Designing a nanobody against a Pseudonocardiaceae integrase

Our target is an integrase from Pseudonocardiaceae, or possibly one domain of it: MTQPQRDRLAEQQAQLLRALLADGPPPPGFDPRRLDVEATALRSKRRRVVAMIQPDVCTDLEDRFVPLFAEYARAHPRTVGSRAREDAAGFVEWLRENGHLPRVKWWRRRATKSR

Our starting binder is this nanobody, numbered sequentially along the chain: QVQLVESGGGLVQAEGSLRLSCLVSGDISDALFIGWYRQAPGKQREFVARIILGGIIKYADSVRGRFTISKDNSKKTLYLQMGSLQPEDTAVYYCRLLSVGSYWGQGTQVTVSS

Here is the predicted structure of the unmutated complex.
């Protein structure tokens, strides 16, 4: 494989990743409908993993969880090597910054009761 | 397509007990929680109890210790066992499942008389 062939393949892979993960346009020769199905599945998996890591926060949002996570995810595409716990922490911080959760004062501890 | 059908409501005297059932059909593999809400006349619908991801159970403060939520996966049924009922528990009780969409049952009336 020549260097120009390797460069073209690398760009095609980058376009595909942007289409799947970051709402980028589909690369030439790819079925846009199939790419949309796969991108939707990846976003749903990402959301489900965040909900498993932060179940109380995510359930307290109720009907707002799915659209708020979609907004967050569009603005914060996953990066190579990022971890699910970091993604969940990022979503919670994004919720606070955008006024969807009360701010937490880091030098104070709030007592919470189960149930 | 998820469908929820409640049953078990009725008239009961104060301090009595009642068990509500919610039959669940459809694909629930993406569910975030399933639970119970209620709406009293002239009031907004309020959370009562839910089972969330991981099997964690949450109750509203007003029902903690009196109500017990449970499910039977083989029967695809969610239950709410209500004890020590008071007139302020009078409401339409709704089964709810939240996933990509929000799904509600039609509701079942619970009336608690003194």
């Amino acid at each position: 494989m020549t260097q120009p062939q390797r460069d073209r393949l690398a760009e095609q892979q980058a376009q595909l990743l942007r289409a799947l993960l970051a709402d980028g346009p589909p690369p030439p020769g790819f079925d846009p409908r199939r790419l949309d199905v796969e991108a939707t599945a990846l976003r749903s998996k990402r959301r489900r993993v965040v909900a498993m890591i932060q179940p109380d926060v995510c359930t307290d949002l109720e009907d707002r969880f799915v659209p708020l996570f979609a907004e967050y995810a569009r603005a914060h595409p996953r990066t190579v090597g990022s971890r699910a716990r970091e993604d969940a922490a990022g979503f919670v911080e994004w919720l606070r910054e955008n006024g969807h959760l009360p701010r937490v004062k880091w030098w104070r501890r709030r007592a919470t009761k189960s149930r | 397509q998820v469908q929820l059908v409640e049953s078990g409501g009725g008239l009961v005297q104060a301090e009595g007990s009642l068990r509500l059932s919610c039959l669940v059909s459809g694909d629930i593999s993406d569910a975030l929680f399933i639970g119970w809400y209620r709406q009293a006349p002239g009031k907004q619908r309020e959370f009562v109890a839910r089972i969330i991801l991981g099997g964690i159970i949450k109750y509203a403060d007003s029902v903690r210790g009196r109500f017990t939520i449970s499910k039977d996966n083989s029967k695809k049924t969610l239950y709410l066992q209500m004890g020590s009922l008071q007139p302020e528990d009078t409401a339409v009780y709704y089964c709810r499942l939240l996933s990509v969409g929000s799904y509600w049952g039609q509701g079942t009336q619970v009336t608690v008389s003194s």

Every structure and every effect on binding here is computed, and none has been measured.

We begin in the binder's CDR3 loop by changing leucine 98 to alanine. The leucine rests against the target's Glu62. When you put this mutation into the binder, predicted affinity falls sharply. The model cannot place the variant with confidence, so we have no new contacts to inspect, but alanine is probably too short to cover the surface that leucine did. The starting sequence remains our baseline, the best design so far.

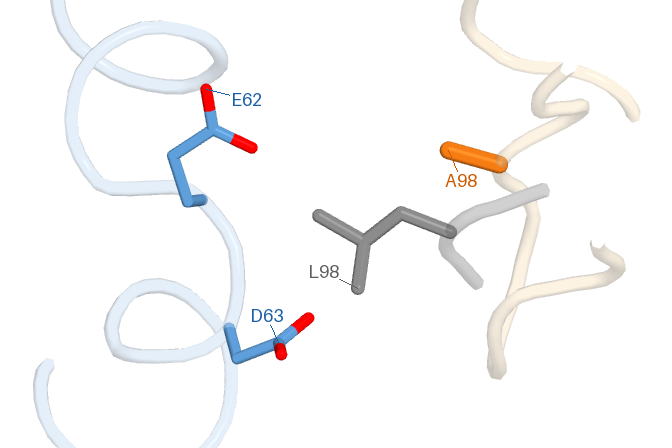
Leucine 98 to alanine, with the old side chain in gray, the new one in orange, and the target's Glu62 and Asp63 in blue. In every panel, a dashed line is a polar contact in that particular model; a bond that most other predictions lack is treated as absent in the text.

At the same spot against the target's Glu62, we change leucine 98 to serine. The likely effect is that binding gets much weaker. Again no reliable bound structure emerges. Serine could in principle hydrogen bond to a glutamate, but that seems a poor exchange for leucine's nonpolar bulk.

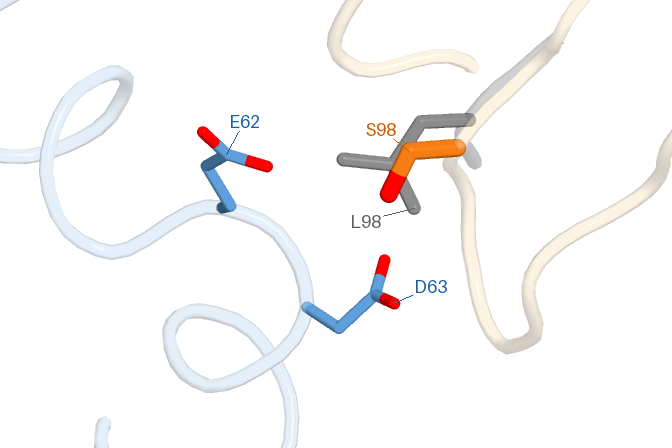
Leucine 98 to serine, beside the target's Glu62 and Asp63.

Further along CDR3, we change valine 100 to isoleucine. The valine only grazes the target's Arg47 and Val66. Our model estimates that this leaves binding about the same. Isoleucine brushes those residues just as lightly, so its extra carbon apparently finds little to do, and we keep the valine.

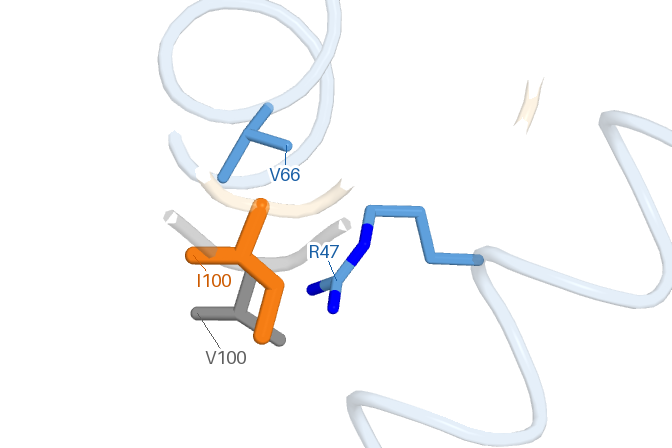
Valine 100 to isoleucine, with the target's Arg47 and Val66.

Still in CDR3, we change serine 102 to arginine. The serine makes a hydrogen bond to the target's Asp63. Against the target, this variant is predicted to perform worse than the baseline. You might expect a salt bridge with the aspartate, but the model finds no convincing complex. Perhaps arginine is too long for a partner that serine already reaches.

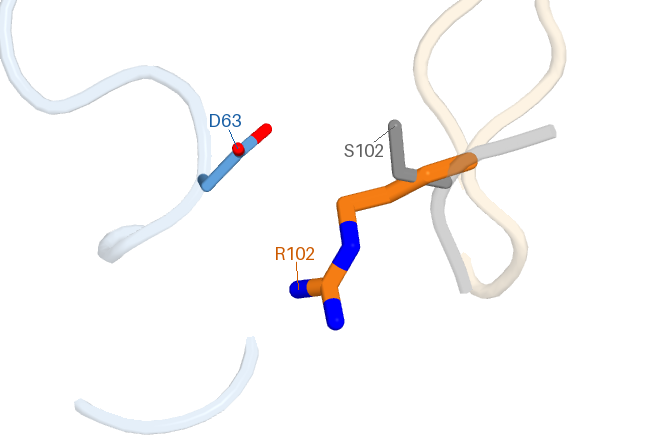
Serine 102 to arginine, with the target's Asp63.

Now we move to CDR1 and change leucine 32 to glutamine. This leucine lies against the target's Thr59 and Phe65. Once glutamine is introduced, the modelled interaction weakens. The binder's placement becomes uncertain, and a reasonable guess is that a polar amide suits the phenylalanine ring less well than leucine does.

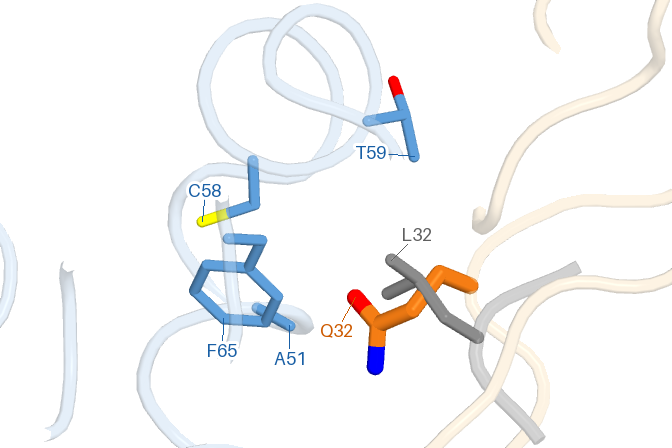
Leucine 32 to glutamine, among the target's Ala51, Cys58, Thr59 and Phe65.

Back in CDR3, at the hydrogen bond to the target's Asp63, we change serine 102 to leucine. The binder bearing this mutation underperforms the baseline in the prediction. There is no trustworthy structure to read, but a leucine side chain cannot form that bond. Together with the arginine result, this suggests that the position wants a small polar group.

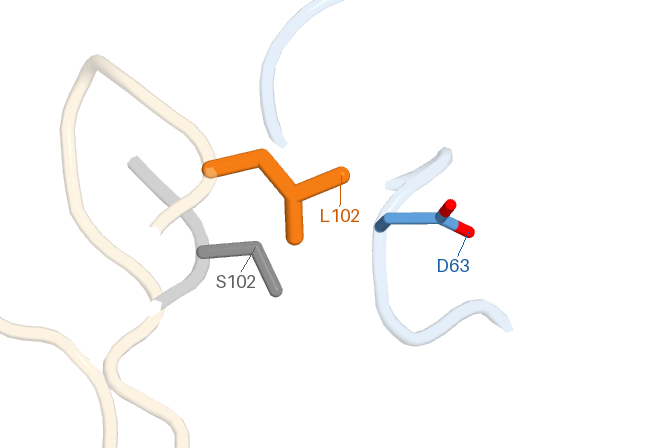
Serine 102 to leucine, with the target's Asp63.

In CDR2, we change tyrosine 59 to histidine. The tyrosine has no consistent contact with the target. When you put histidine there, computed affinity holds roughly steady. Histidine finds no lasting partner either, which probably explains the indifference, and the baseline stays as it is.

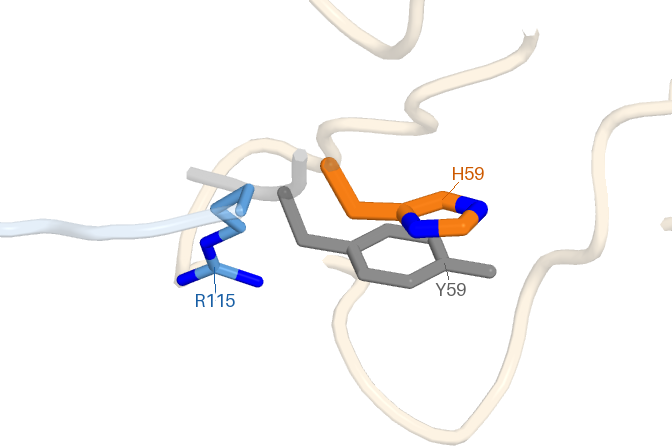
Tyrosine 59 to histidine, with the target's Arg115.

Next door, we change lysine 58 to arginine. The lysine forms a salt bridge with the target's Asp56. The expected effect is that binding gets stronger. Arginine makes the same salt bridge, so the contacts alone don't explain the gain. Its broader charged group may meet the aspartate more comfortably in this particular design. We carry Arg58 forward in the new baseline.

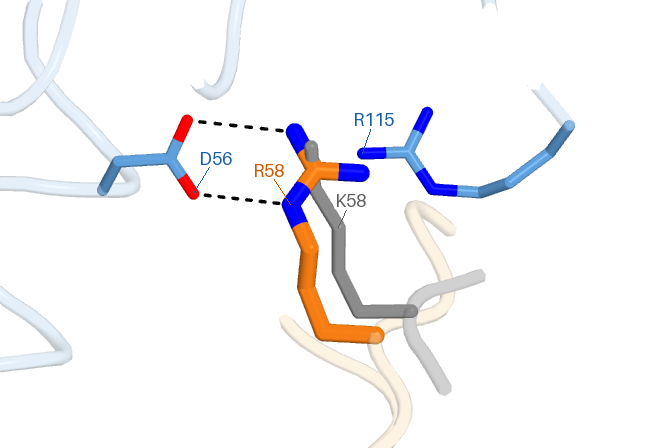
Lysine 58 to arginine, with the target's Asp56 and Arg115.

From there, we change arginine 58 to isoleucine, replacing the residue that pairs with the target's Asp56. Our model estimates that this diminishes binding. Isoleucine makes no stable contact, and other parts of the interface shift. The binder's Leu32 and Phe33 come away from the target's Thr59, and the binder's Arg50 loses a salt bridge to the target's Asp60, although Asp30 of the binder gains a hydrogen bond to the target's Ser44. A positive charge at position 58 seems to help seat the binder, so arginine stays.

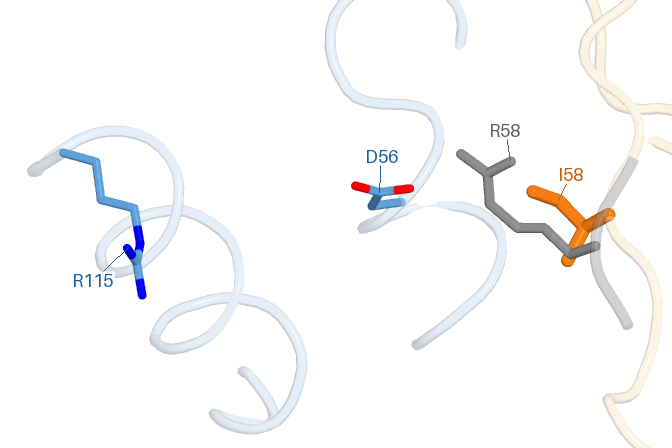
Arginine 58 to isoleucine, with the target's Asp56 and Arg115.

Also in CDR2, we change isoleucine 52 to methionine. The isoleucine sits against the target's Pro55 and Thr59. This variant is predicted to perform far better than the baseline. Methionine keeps those contacts and also reaches the target's Cys58.

The binder's other residues adjust too. Phe33 now meets the target's Cys58, Leu32 trades the target's Thr59 for Arg48, and Asp30 gains a hydrogen bond to the target's Ser44. Meanwhile, Arg50 loses its salt bridge to the target's Asp60, and Leu98 its contact with the target's Asp63. The longer, more flexible side chain probably lets the binder settle more snugly on this helical surface. With Met52 and Arg58, this design becomes the baseline.

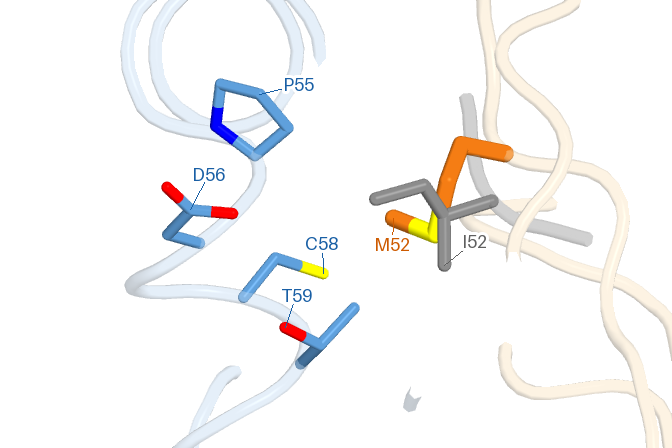
Isoleucine 52 to methionine, with the target's Pro55, Asp56, Cys58 and Thr59.

Returning to CDR1, we change leucine 32 to isoleucine. The leucine now touches the target's Arg48, Cys58 and Phe65. Once isoleucine is introduced, the predicted interaction weakens greatly. On the target, it keeps Arg48 and Phe65 and picks up Ala51, but it loses Cys58, as does the binder's neighboring Phe33. Leucine and isoleucine are isomers, so the likely issue is shape, with the branch now closer to the backbone.

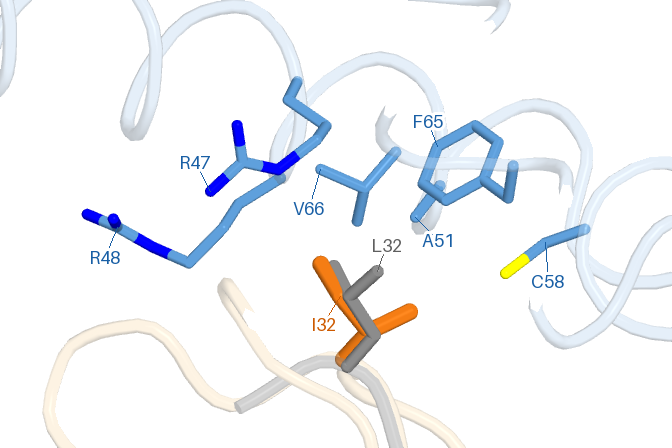
Leucine 32 to isoleucine, among the target's Arg48, Ala51, Cys58 and Phe65.

In CDR2, we change leucine 53 to valine. The leucine leans on the target's Arg48 and on the target's own Met52. The binder bearing valine is computed to outperform the baseline. Valine stays with that methionine and touches the target's Ala51 in place of Arg48. A compact side chain plausibly fits this small nonpolar patch better, and Val53 joins the baseline.

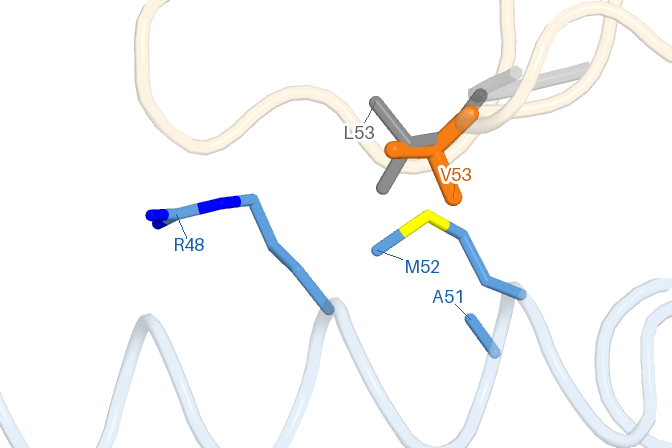
Leucine 53 to valine, with the target's Arg48, Ala51 and Met52.

Next we change leucine 32 to glutamate. In this baseline, the CDR1 leucine nestles among the target's Arg47, Arg48, Cys58 and Phe65. When you put glutamate there, predicted affinity falls steeply. Yet glutamate keeps those neighbors, adds the target's Ala51 and forms a salt bridge with Arg47. Nearby, the binder's Asp30 loses its hydrogen bond to the target's Ser44 and settles against Arg48. Burying a charge beside a phenylalanine and a cysteine probably costs more than the salt bridge repays.

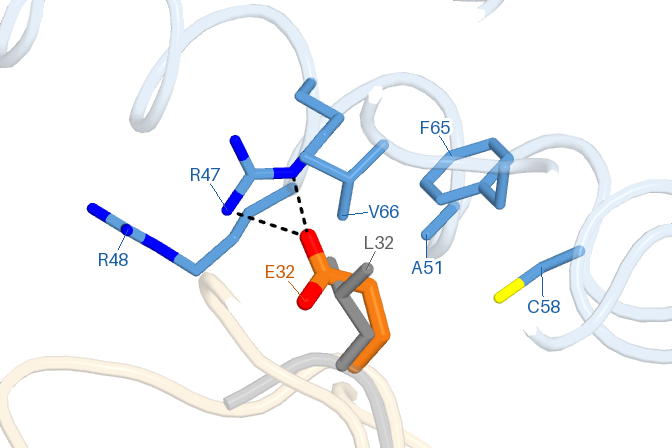
Leucine 32 to glutamate, among the target's Arg47, Arg48, Ala51, Cys58 and Phe65.

Now we change arginine 58 to lysine, restoring the original CDR2 residue. The arginine pairs with the target's Asp56 but also lies near the positive charge of the target's Arg115. The likely effect is that binding gets neither stronger nor weaker. Lysine keeps the salt bridge without that close approach, while the binder's Phe33 loses touch with the target's Thr59. These effects may cancel, and arginine's earlier advantage seems to depend on the surrounding design. The baseline keeps Arg58.

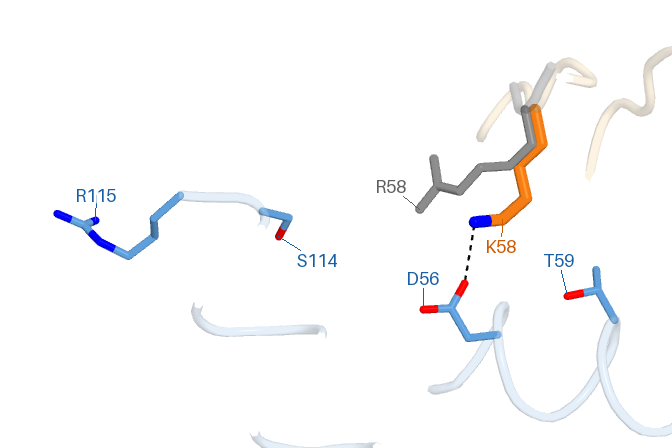
Arginine 58 to lysine, with the target's Asp56, Thr59, Ser114 and Arg115.

In CDR1, we change phenylalanine 33 to glutamine. The ring lies against the target's Cys58 and Thr59. Our model estimates that this greatly diminishes binding. Glutamine still touches the cysteine and makes a hydrogen bond to the threonine. However, the binder's Met52 loses contact with both, and the binder's Arg50 comes off the threonine. The ring may therefore be supporting a cluster of side chains that spans CDR1 and CDR2.

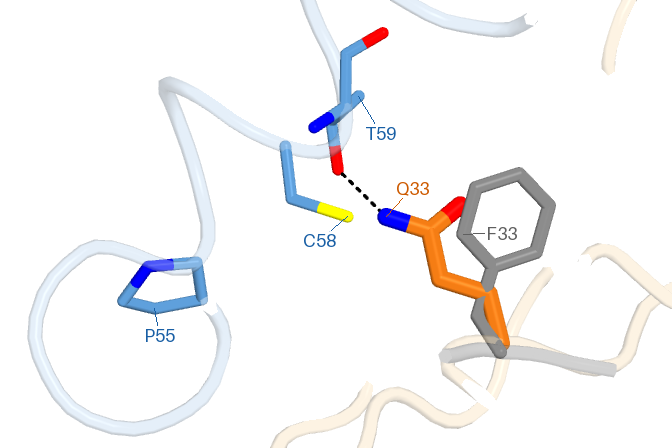
Phenylalanine 33 to glutamine, with the target's Pro55, Cys58 and Thr59.

Beside it, we change leucine 32 to phenylalanine, in the space lined by the target's Arg47, Arg48, Cys58 and Phe65. This variant is predicted to perform far worse than the baseline. The model settles on no dependable arrangement, so we can only infer that the rigid ring, although nonpolar, is too bulky for the site.

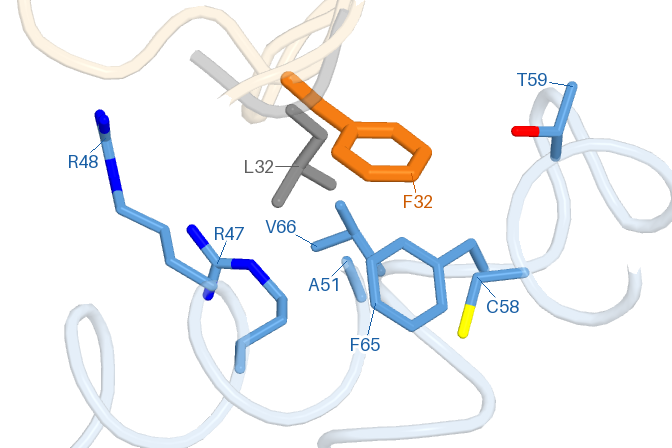
Leucine 32 to phenylalanine, among the target's Arg47, Arg48, Cys58 and Phe65.

Then we change phenylalanine 33 to leucine, again replacing the ring that covers the target's Cys58 and Thr59. Once leucine is introduced, the modelled interaction weakens. Leucine only skims those residues. The loss is milder than with glutamine, which suggests that nonpolar character helps here and that the ring's size and shape matter as well.

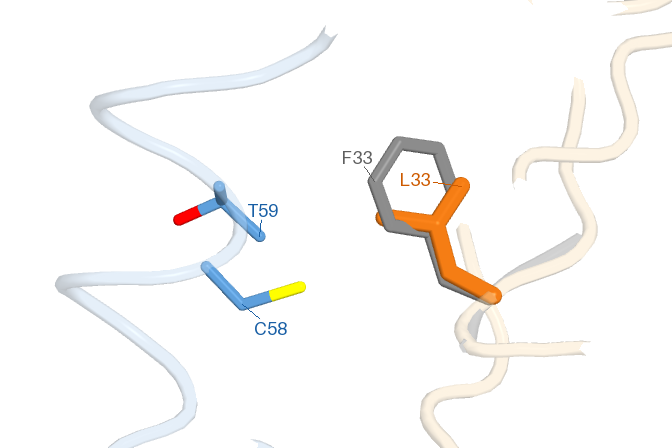
Phenylalanine 33 to leucine, with the target's Cys58 and Thr59.

In CDR3, we change leucine 98 to arginine, where the leucine still rests on the target's Glu62. The binder bearing this mutation is predicted to underperform the baseline by a wide margin. Despite the acidic residues nearby, the model cannot say with confidence how it would sit. As with alanine and serine, the likeliest problem is the loss of leucine's nonpolar fit.

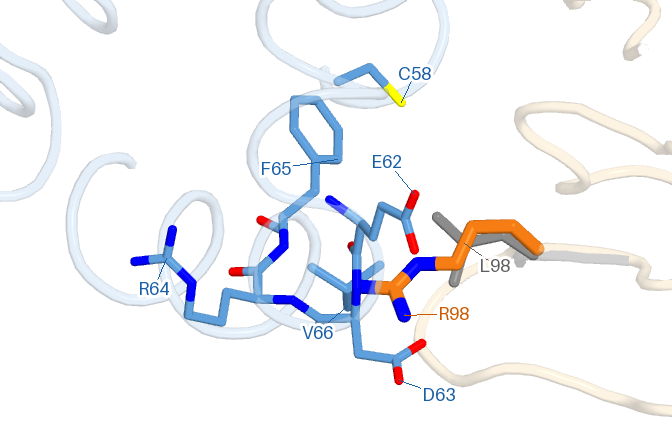
Leucine 98 to arginine, laid onto the baseline's pose, with target residues including Glu62, Asp63 and Phe65.

The best design overall thus carries three mutations, all in CDR2: isoleucine 52 to methionine, leucine 53 to valine, and lysine 58 to arginine. It is predicted to bind far better than the starting nanobody, and its interface is modelled with confidence.

Here is its sequence: QVQLVESGGGLVQAEGSLRLSCLVSGDISDALFIGWYRQAPGKQREFVARIMVGGIIRYADSVRGRFTISKDNSKKTLYLQMGSLQPEDTAVYYCRLLSVGSYWGQGTQVTVSS

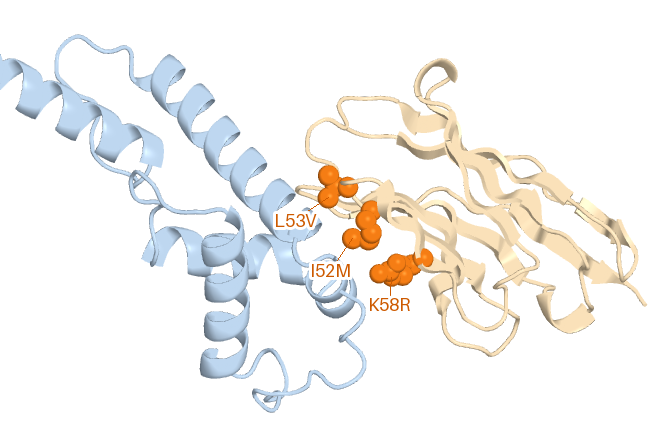
The whole final complex, with the target in pale blue, the binder in pale orange, and the side chains that differ from the start as orange spheres.

So what does this target want from a binder? The predictions favor closely fitted nonpolar side chains on its helical surface. That means methionine at binder position 52, reaching the target's Pro55, Cys58 and Thr59, with phenylalanine at 33 alongside. It means leucine at 32, among the target's Arg47, Arg48, Cys58 and Phe65, and a compact valine at 53, against the target's Ala51 and Met52.

Around that core, the predictions favor a positive residue at binder position 58 for the target's Asp56, leucine at 98 against its Glu62, and a small hydrogen-bonding serine at 102 for its Asp63. The binder's Tyr37, Arg50 and Arg96 also engage the acidic loop around Glu62, while its Asp30 and the backbone of its Ser29 hold the target's Arg48, although no mutation tests these. Binder positions 59 and 100 seem indifferent to the modest changes tried.

What the predictions disfavor is polarity, charge, a ring or altered branching at binder position 32, giving up the ring at 33, removing the charge at 58, a small or charged residue at 98, and bulk at 102. A nearby opposite charge is not enough to justify a mutation here, because each design that introduces a new charge in place of a fitted neutral side chain is predicted to bind less well.